Binder design against TsaE

A phenylalanine on a loop stands out in an otherwise helical site on TsaE, a tRNA threonylcarbamoyladenosine biosynthesis protein from Epsilonproteobacteria. Near it are leucines, methionines, a histidine and several glutamates, all facing a 90-residue minibinder. Every structure and outcome here is computed, and none rests on a measured affinity.

The target sequence, possibly one domain of the protein: MEAPLEGLMSVAEQMKEIFPDDAVIFLRGNLAAGKTTLTKALAKVKGCSDEVTSPTFSIQQIYDNGLYHYDLYQCPNEKFMAMGLLESLEEPGWHLIEWGDEALENLLRMHGFYVAVVEITPKEGKRQYKVTTDA

The starting binder: SRRAFREIIRKLRSAMREIGIDDEEFNRLLDRLERDEELSPPDLALLREAADRLLAKVESSGASPEESREFRFYLYLLLFLVRRRARRRQ

Predicted structure:
Amino acid sequence: MEAPLEGLMSVAEQMKEIFPDDAVIFLRGNLAAGKTTLTKALAKVKGCSDEVTSPTFSIQQIYDNGLYHYDLYQCPNEKFMAMGLLESLEEPGWHLIEWGDEALENLLRMHGFYVAVVEITPKEGKRQYKVTTDA
Amino acid sequence: SRRAFREIIRKLRSAMREIGIDDEEFNRLLDRLERDEELSPPDLALLREAADRLLAKVESSGASPEESREFRFYLYLLLFLVRRRARRRQ
Repeated sequence: MEAPLEGLMSVAEQMKEIFPDDAVIFLRGNLAAGKTTLTKALAKVKGCSDEVTSPTFSIQQIYDNGLYHYDLYQCPNEKFMAMGLLESLEEPGWHLIEWGDEALENLLRMHGFYVAVVEITPKEGKRQYKVTTDA
Repeated sequence: SRRAFREIIRKLRSAMREIGIDDEEFNRLLDRLERDEELSPPDLALLREAADRLLAKVESSGASPEESREFRFYLYLLLFLVRRRARRRQ
């Protein structure tokens, strides 16, 4: 399903209604600040108490209440696998992936993970969020 | 799916041939996996030990970065899927 969503907290609340309890969510788009801001909003709707910060050298950040955040900018897929992160994706909760490529996305869909894509684009001084799930 | 699993094994064997690395026990265990045999916990340990030997051989091989990445990708994917199958039957 695809929906252009405006307003950050409205987006996060709608995602909570759309996504199952266990999901892998790819964050796409060229607005780096928008991805971090969305992650903070998702943490709030999940009821996370931990402070959301950008990872610097850690590829994975783990928050309470089942929220996981991955930054794969400098992490090729074989390194992702070697670090045991594929097993980490099996933990219950939402797994937010920045900079994940299409090969990883397709691999996860092929092997039974629920996958969604959130595409963040600029729109008239605001941000538009397009949410795409499996058909 | 069984077809996707067998394709991973075929890709892994191809990558090993391209690099010129081999391991007799790894190949034996791959043959059993290709026949859809379930590996016991001792066999899973043997599979991991053989995988570690192959990773060391890749490092000393002269494989291109691309060849090394492809081998590692399919190796770790195989190990993940085998362990996942074992966990789901417990």

The binder meets the target mainly through helix 4. Its Arg69 and Arg72 lie against the target's Glu78, while Phe73, Tyr76, Leu77, Phe80 and Leu81 cover the largely nonpolar surface around the target's Met81, Leu86, Leu107, His111 and Phe113. Further along, binder Arg83 forms a salt bridge with target Glu87, and binder Arg84 and Arg87 pair with target Glu90. Each candidate mutates the best design so far and is compared with it.

Candidate 1. With K57M, R69S and F73V, the design ranks higher. Binder Ser69 hydrogen bonds to the target's Glu78, where arginine only rested against it. The smaller Val73 keeps target Asn77 and Met81 but trades Leu107 for Glu78. Binder position 57, on helix 3, stays out of the interface. Elsewhere, binder Leu77 gains target His111 and binder Arg84 loses its salt bridge. Shorter side chains may let helix 4 sit closer, though no mutation is tested alone. All three carry forward.

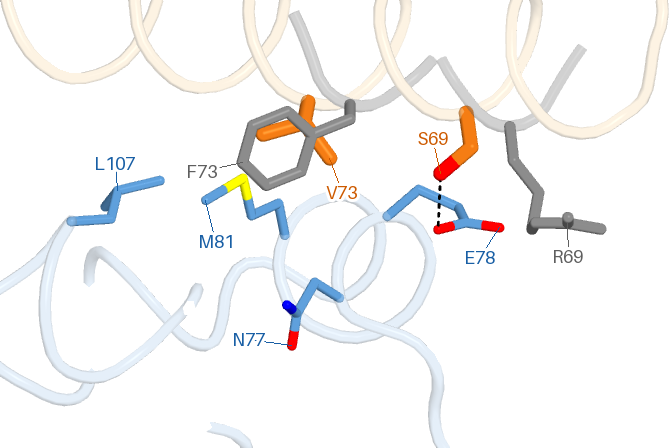
F73V and R69S near target Asn77, Glu78, Met81 and Leu107, with old side chains gray, new ones orange and target residues blue. These views use one predicted model apiece and draw its polar contacts as dashes; the discussion ignores those that don't recur across predictions.

Candidate 2. Y76V, R83Q and R88S rank far lower. No reliable binding pose emerges, so only the old contacts offer clues. Valine has much less surface than tyrosine to cover the target's Met81 and Ala82, and glutamine lacks the charge that pairs with target Glu87. Binder Arg88 only grazes target Glu90, making it a weaker suspect.

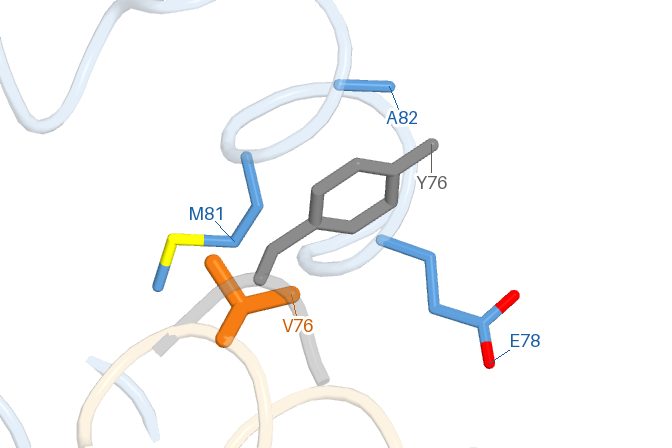
Y76V beside target Glu78, Met81 and Ala82.

Candidate 3. The modelled interface improves with A4N, D52E and F80Y. Binder Tyr80 keeps the ring's contacts with target Leu86, Glu87, Glu90 and Phe113, and adds a hydrogen bond to Glu90. On helix 1, Asn4 hydrogen bonds to the backbone of target Met110 and leans on His111, which alanine hardly reached. Binder position 52 contributes no stable contact. Either new bond could explain the gain, and the whole set is kept.

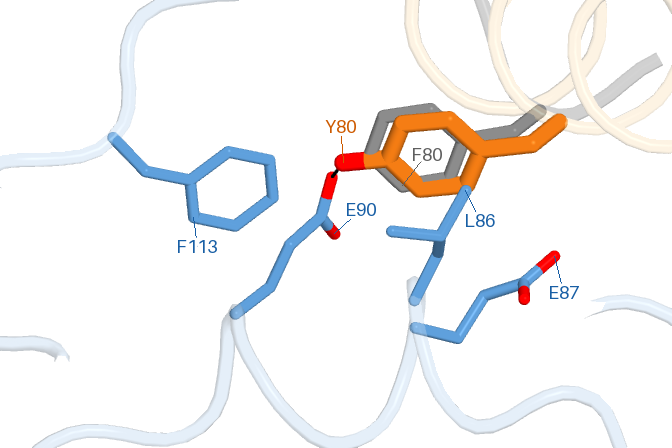
F80Y among target Leu86, Glu87, Glu90 and Phe113.

Candidate 4. N4T, L81Y and R87Q are predicted to bind much worse, and the binder cannot be placed with confidence. Threonine may be too short to reach the target's Met110 backbone, tyrosine may crowd target His111, and glutamine cannot form a salt bridge with target Glu90. Their effects cannot be separated.

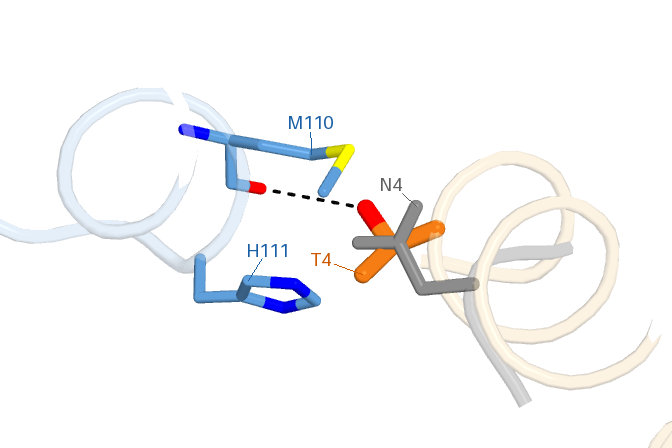
N4T beside target Met110 and His111.

Candidate 5. Combining N4G, Y76W and R87F sends the ranking far lower, again without a dependable pose. Glycine removes the side chain that bonds to target Met110, and phenylalanine removes a charge facing target Glu90. Tryptophan might be too broad for the space at target Met81 and Ala82, but the other changes obscure its role.

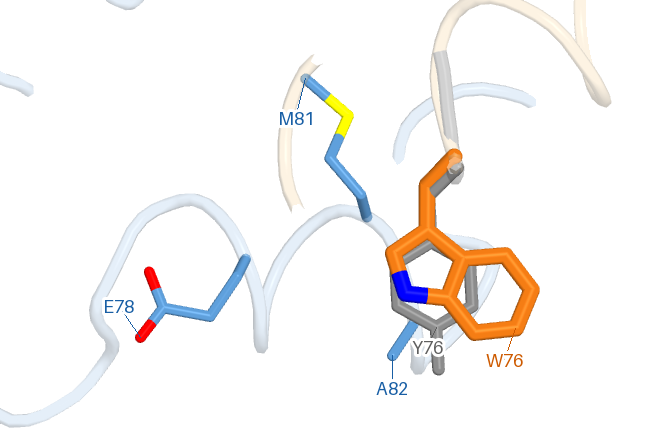
Y76W near target Glu78, Met81 and Ala82.

Candidate 6. Under S69R, Y80R and R84H, the modelled interface deteriorates sharply. The placement is too uncertain to read new contacts. The binder gives up the serine bonded to target Glu78 and the arginine bonded to the backbone of target His111. It also puts a charge where a ring meets target Leu86 and Phe113, plausibly a poor exchange despite the nearby glutamates.

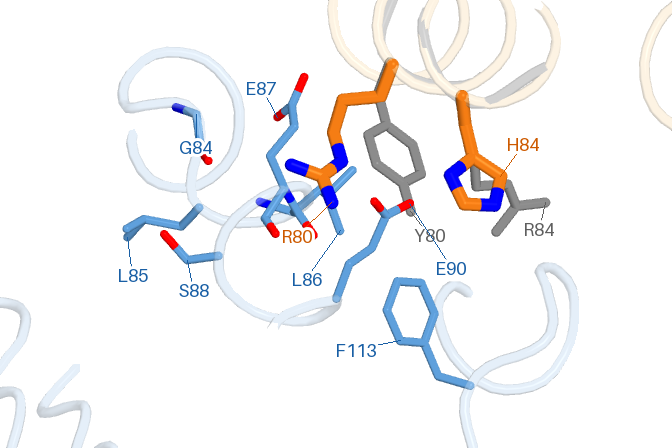
Y80R and R84H with target Leu86, Glu87, Glu90 and Phe113.

Candidate 7. Y80L alone ranks far lower. This one mutation is enough to leave the binder without a credible pose. Leucine is hydrophobic, but lacks the broad, flat face that tyrosine lays against target Leu86 and Phe113. It also loses the hydrogen bond to target Glu90, but the starting phenylalanine manages without that, so the missing ring is the likelier cause.

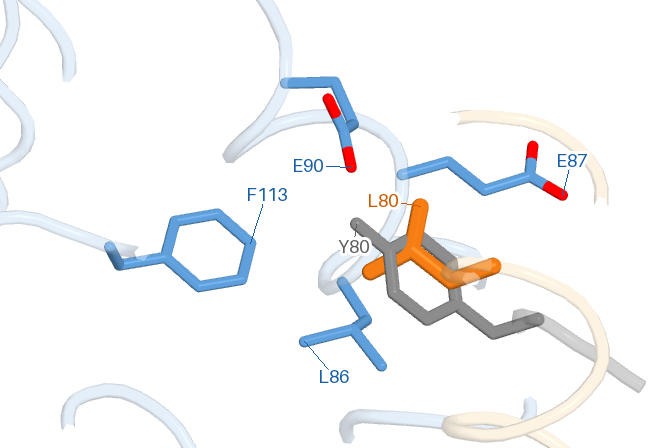
Y80L among target Leu86, Glu87, Glu90 and Phe113.

Candidate 8. L77V is predicted to bind worse. Binder Val77 still meets target His111 and picks up Met81, but no longer reaches Leu107. Leucine's extra length appears useful here, and valine's branching close to the backbone is also less favorable in a helix. Leu77 stays.

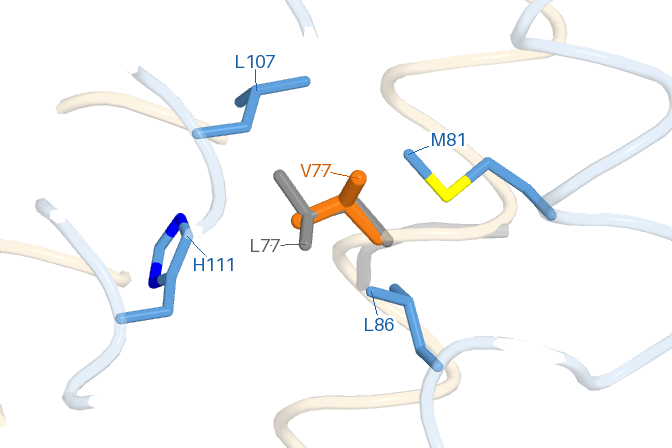
L77V with target Met81, Leu86, Leu107 and His111.

Candidate 9. L81F ranks much lower. The new ring touches target His111 just as leucine does, but binder Arg84 loses its hydrogen bond to that histidine's backbone. The extra bulk may hold this turn of helix 4 away from the target, so an aromatic partner for the histidine brings no net benefit.

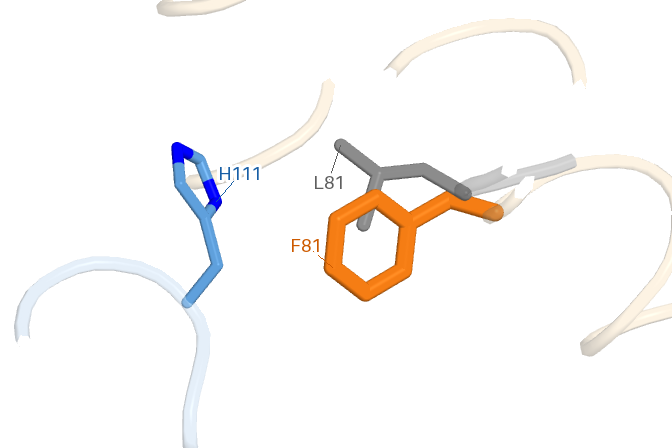
L81F beside target His111.

Candidate 10. The modelled interface deteriorates greatly with I8V, R83M and R87V. Binder position 8, on helix 1, only brushes target His111 before and after. Binder Met83 and Val87, however, lose the salt bridges to target Glu87 and Glu90 and make no lasting contact in their place. Leaving those acids without their partners is the most likely cost.

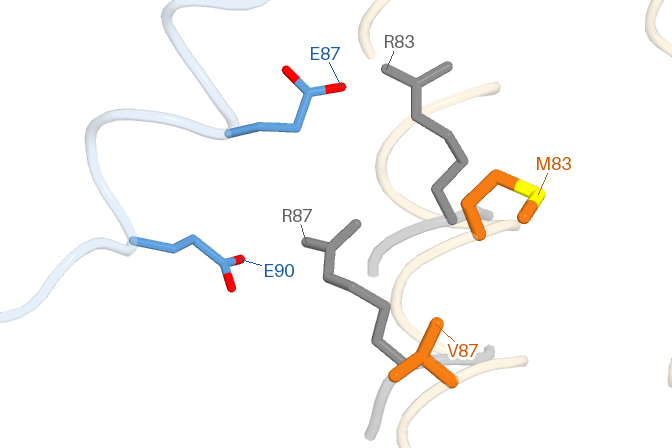
R87V and R83M opposite target Glu87 and Glu90.

Candidate 11. I8L, V73H and L81N together rank far lower. The binder adopts a different pose, in which its His73 hydrogen bonds to the backbone of target Asp134, near the chain's end, instead of lying against Asn77 and Glu78. Binder positions 8 and 81 both lose touch with target His111. Two polar substitutions on the nonpolar face may make the original placement less attractive.

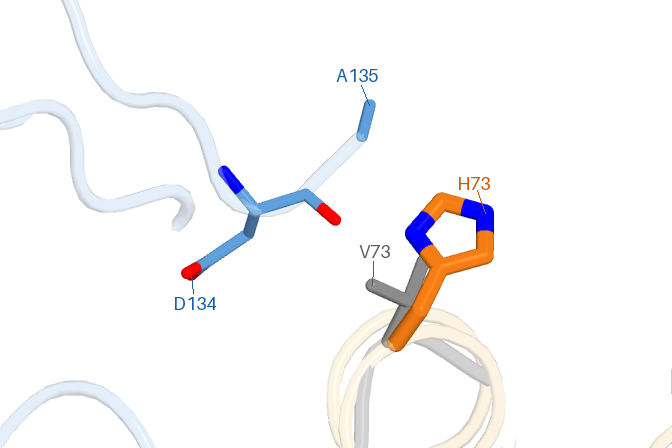
V73H with target Asp134 and Ala135.

Candidate 12. R72I is predicted to bind better. Binder Arg72 lies against target Glu78 without forming a salt bridge, so little is sacrificed with its charge. Isoleucine keeps that contact, while binder Val73 and Leu77 now both touch target Met81. A compact nonpolar side chain seems to help the neighboring turns settle. This becomes the best design so far.

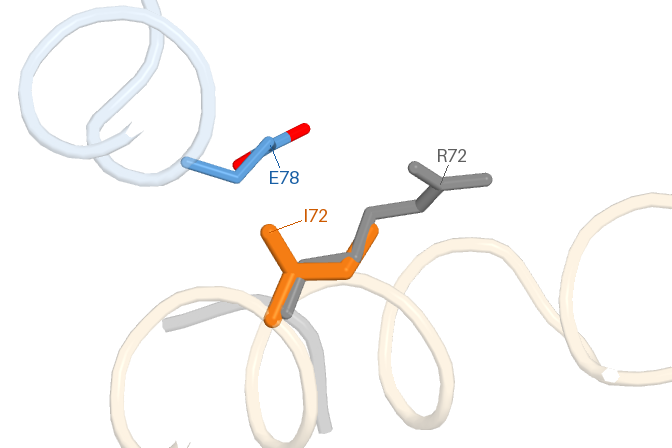
R72I beside target Glu78.

Candidate 13. With E7D, L81F and R87L, the design ranks far lower. Binder Phe81 again touches target His111, and again binder Arg84 loses its backbone hydrogen bond. Binder Leu87 gives up the salt bridge to target Glu90, and position 7 remains uninvolved. Binder Arg84 now pairs with Glu90 and binder Ile8 meets His111, but these gains apparently fall short. The result echoes L81F alone.

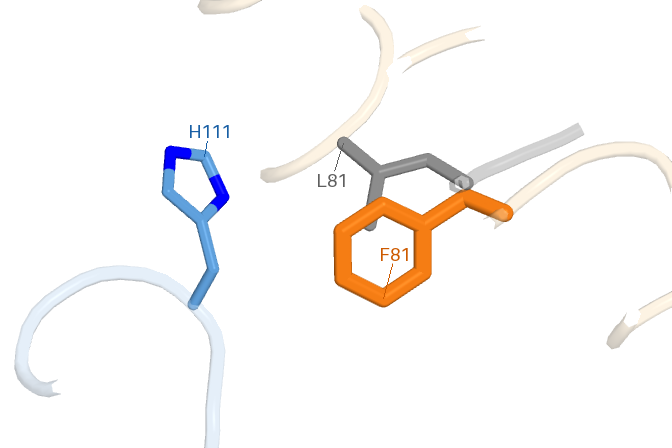
L81F next to target His111.

Candidate 14. E7D by itself leaves the ranking essentially unchanged. Neither acid at this helix 1 position holds a contact with the target, and binder Tyr80 regaining an intermittent contact with target Phe113 makes no evident difference. This suggests that the other two mutations account for the previous result. The binder keeps Glu7.

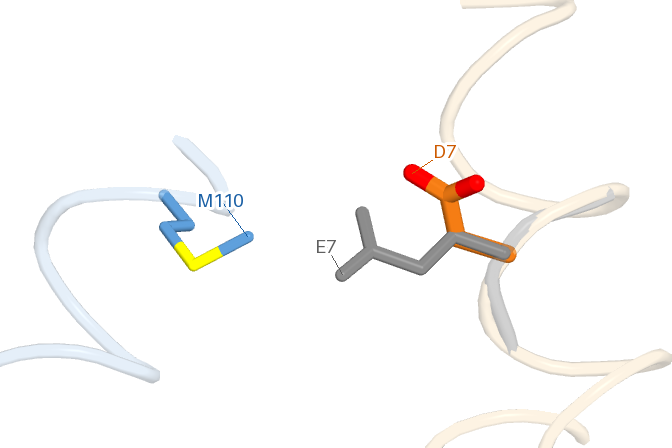
E7D with target Met110.

Candidate 15. Y74D, Y80W and R83K rank higher. Binder Trp80 preserves the contacts with target Leu86, Glu87 and Glu90, including a hydrogen bond to Glu90, and extends to His111 and Phe113. Binder Lys83 maintains the salt bridge to target Glu87. Binder position 74 stays clear of the target, and binder Leu77 lets go of target Met81. The wider ring is a plausible source of the gain, though it is not tested alone. All three mutations are adopted.

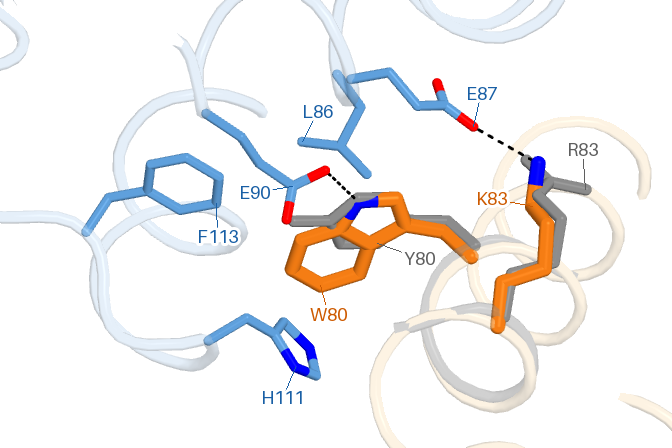
Y80W and R83K with target Leu86, Glu87, Glu90, His111 and Phe113.

Candidate 16. Predicted binding is far worse with I72V, V73R and Y76Q, and no trustworthy pose is found. Valine shortens the side chain facing target Glu78, while arginine and glutamine replace the binder's cover over target Met81 with charged and polar groups. That probably suits a methionine poorly, although no single mutation can be blamed.

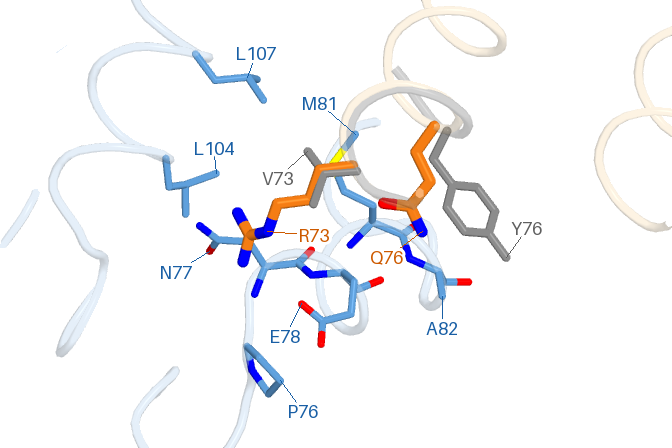
Y76Q and V73R near target Asn77, Glu78, Met81 and Ala82.

Candidate 17. V73L, L77H and W80K rank much lower and leave the binder's placement unresolved. Lysine removes the ring spanning target Leu86, His111 and Phe113, consistent with the other nonaromatic replacements at binder position 80. Histidine brings polarity to target Leu107. The effect of the milder V73L cannot be read separately.

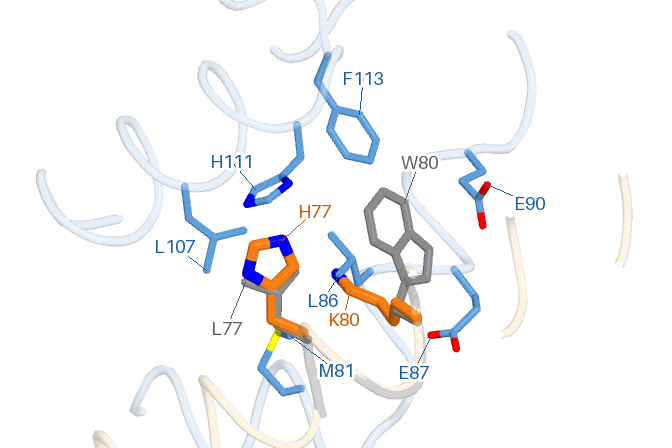
W80K and L77H with target Leu86, Glu90, Leu107, His111 and Phe113.

Candidate 15 is the best design overall. It ranks far higher than the start, with a confidently predicted interface, and carries A4N, D52E, K57M, R69S, R72I, F73V, Y74D, F80W and R83K.

Its sequence: SRRNFREIIRKLRSAMREIGIDDEEFNRLLDRLERDEELSPPDLALLREAAERLLAMVESSGASPEESSEFIVDLYLLLWLVKRRARRRQ

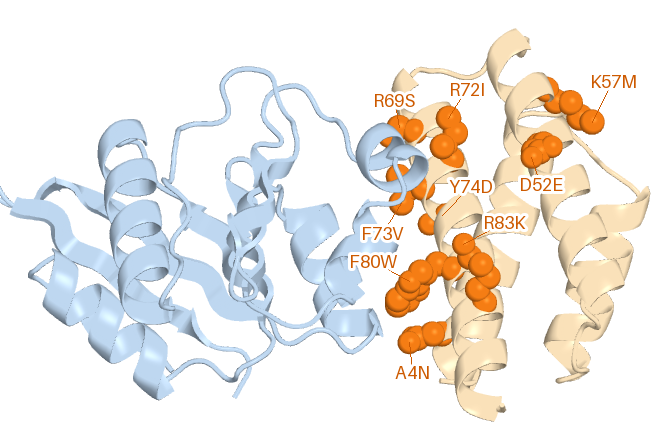
The final complex, with the target pale blue, the binder pale orange and side chains that differ from the start as orange spheres.

The predictions favor a helix with an aromatic ring at binder position 80, set against the target's Leu86 and Phe113. The higher-ranking designs use tyrosine or tryptophan, which also hydrogen bond to target Glu90. Beside it, they favor leucine at binder position 77 to reach target Leu107, and leucine at 81 against target His111, leaving binder Arg84 free to bond to that residue's backbone.

Toward target Glu78, the favored binder has a small hydrogen-bonding Ser69 and compact nonpolar Ile72 and Val73, with Tyr76 over target Met81 and Ala82. At the other end, it keeps positive charges at 83 and 87 for target Glu87 and Glu90, and helix 1 offers Asn4 to the target's Met110 backbone. Apart from Ile72, these preferences rest on grouped mutations and are less certain.

The clearest changes to avoid are leucine at binder position 80, valine at 77 and phenylalanine at 81, each unfavorable on its own. More tentatively, the predictions also disfavor polar or charged replacements along the nonpolar face and removing the charges opposite target Glu87 and Glu90.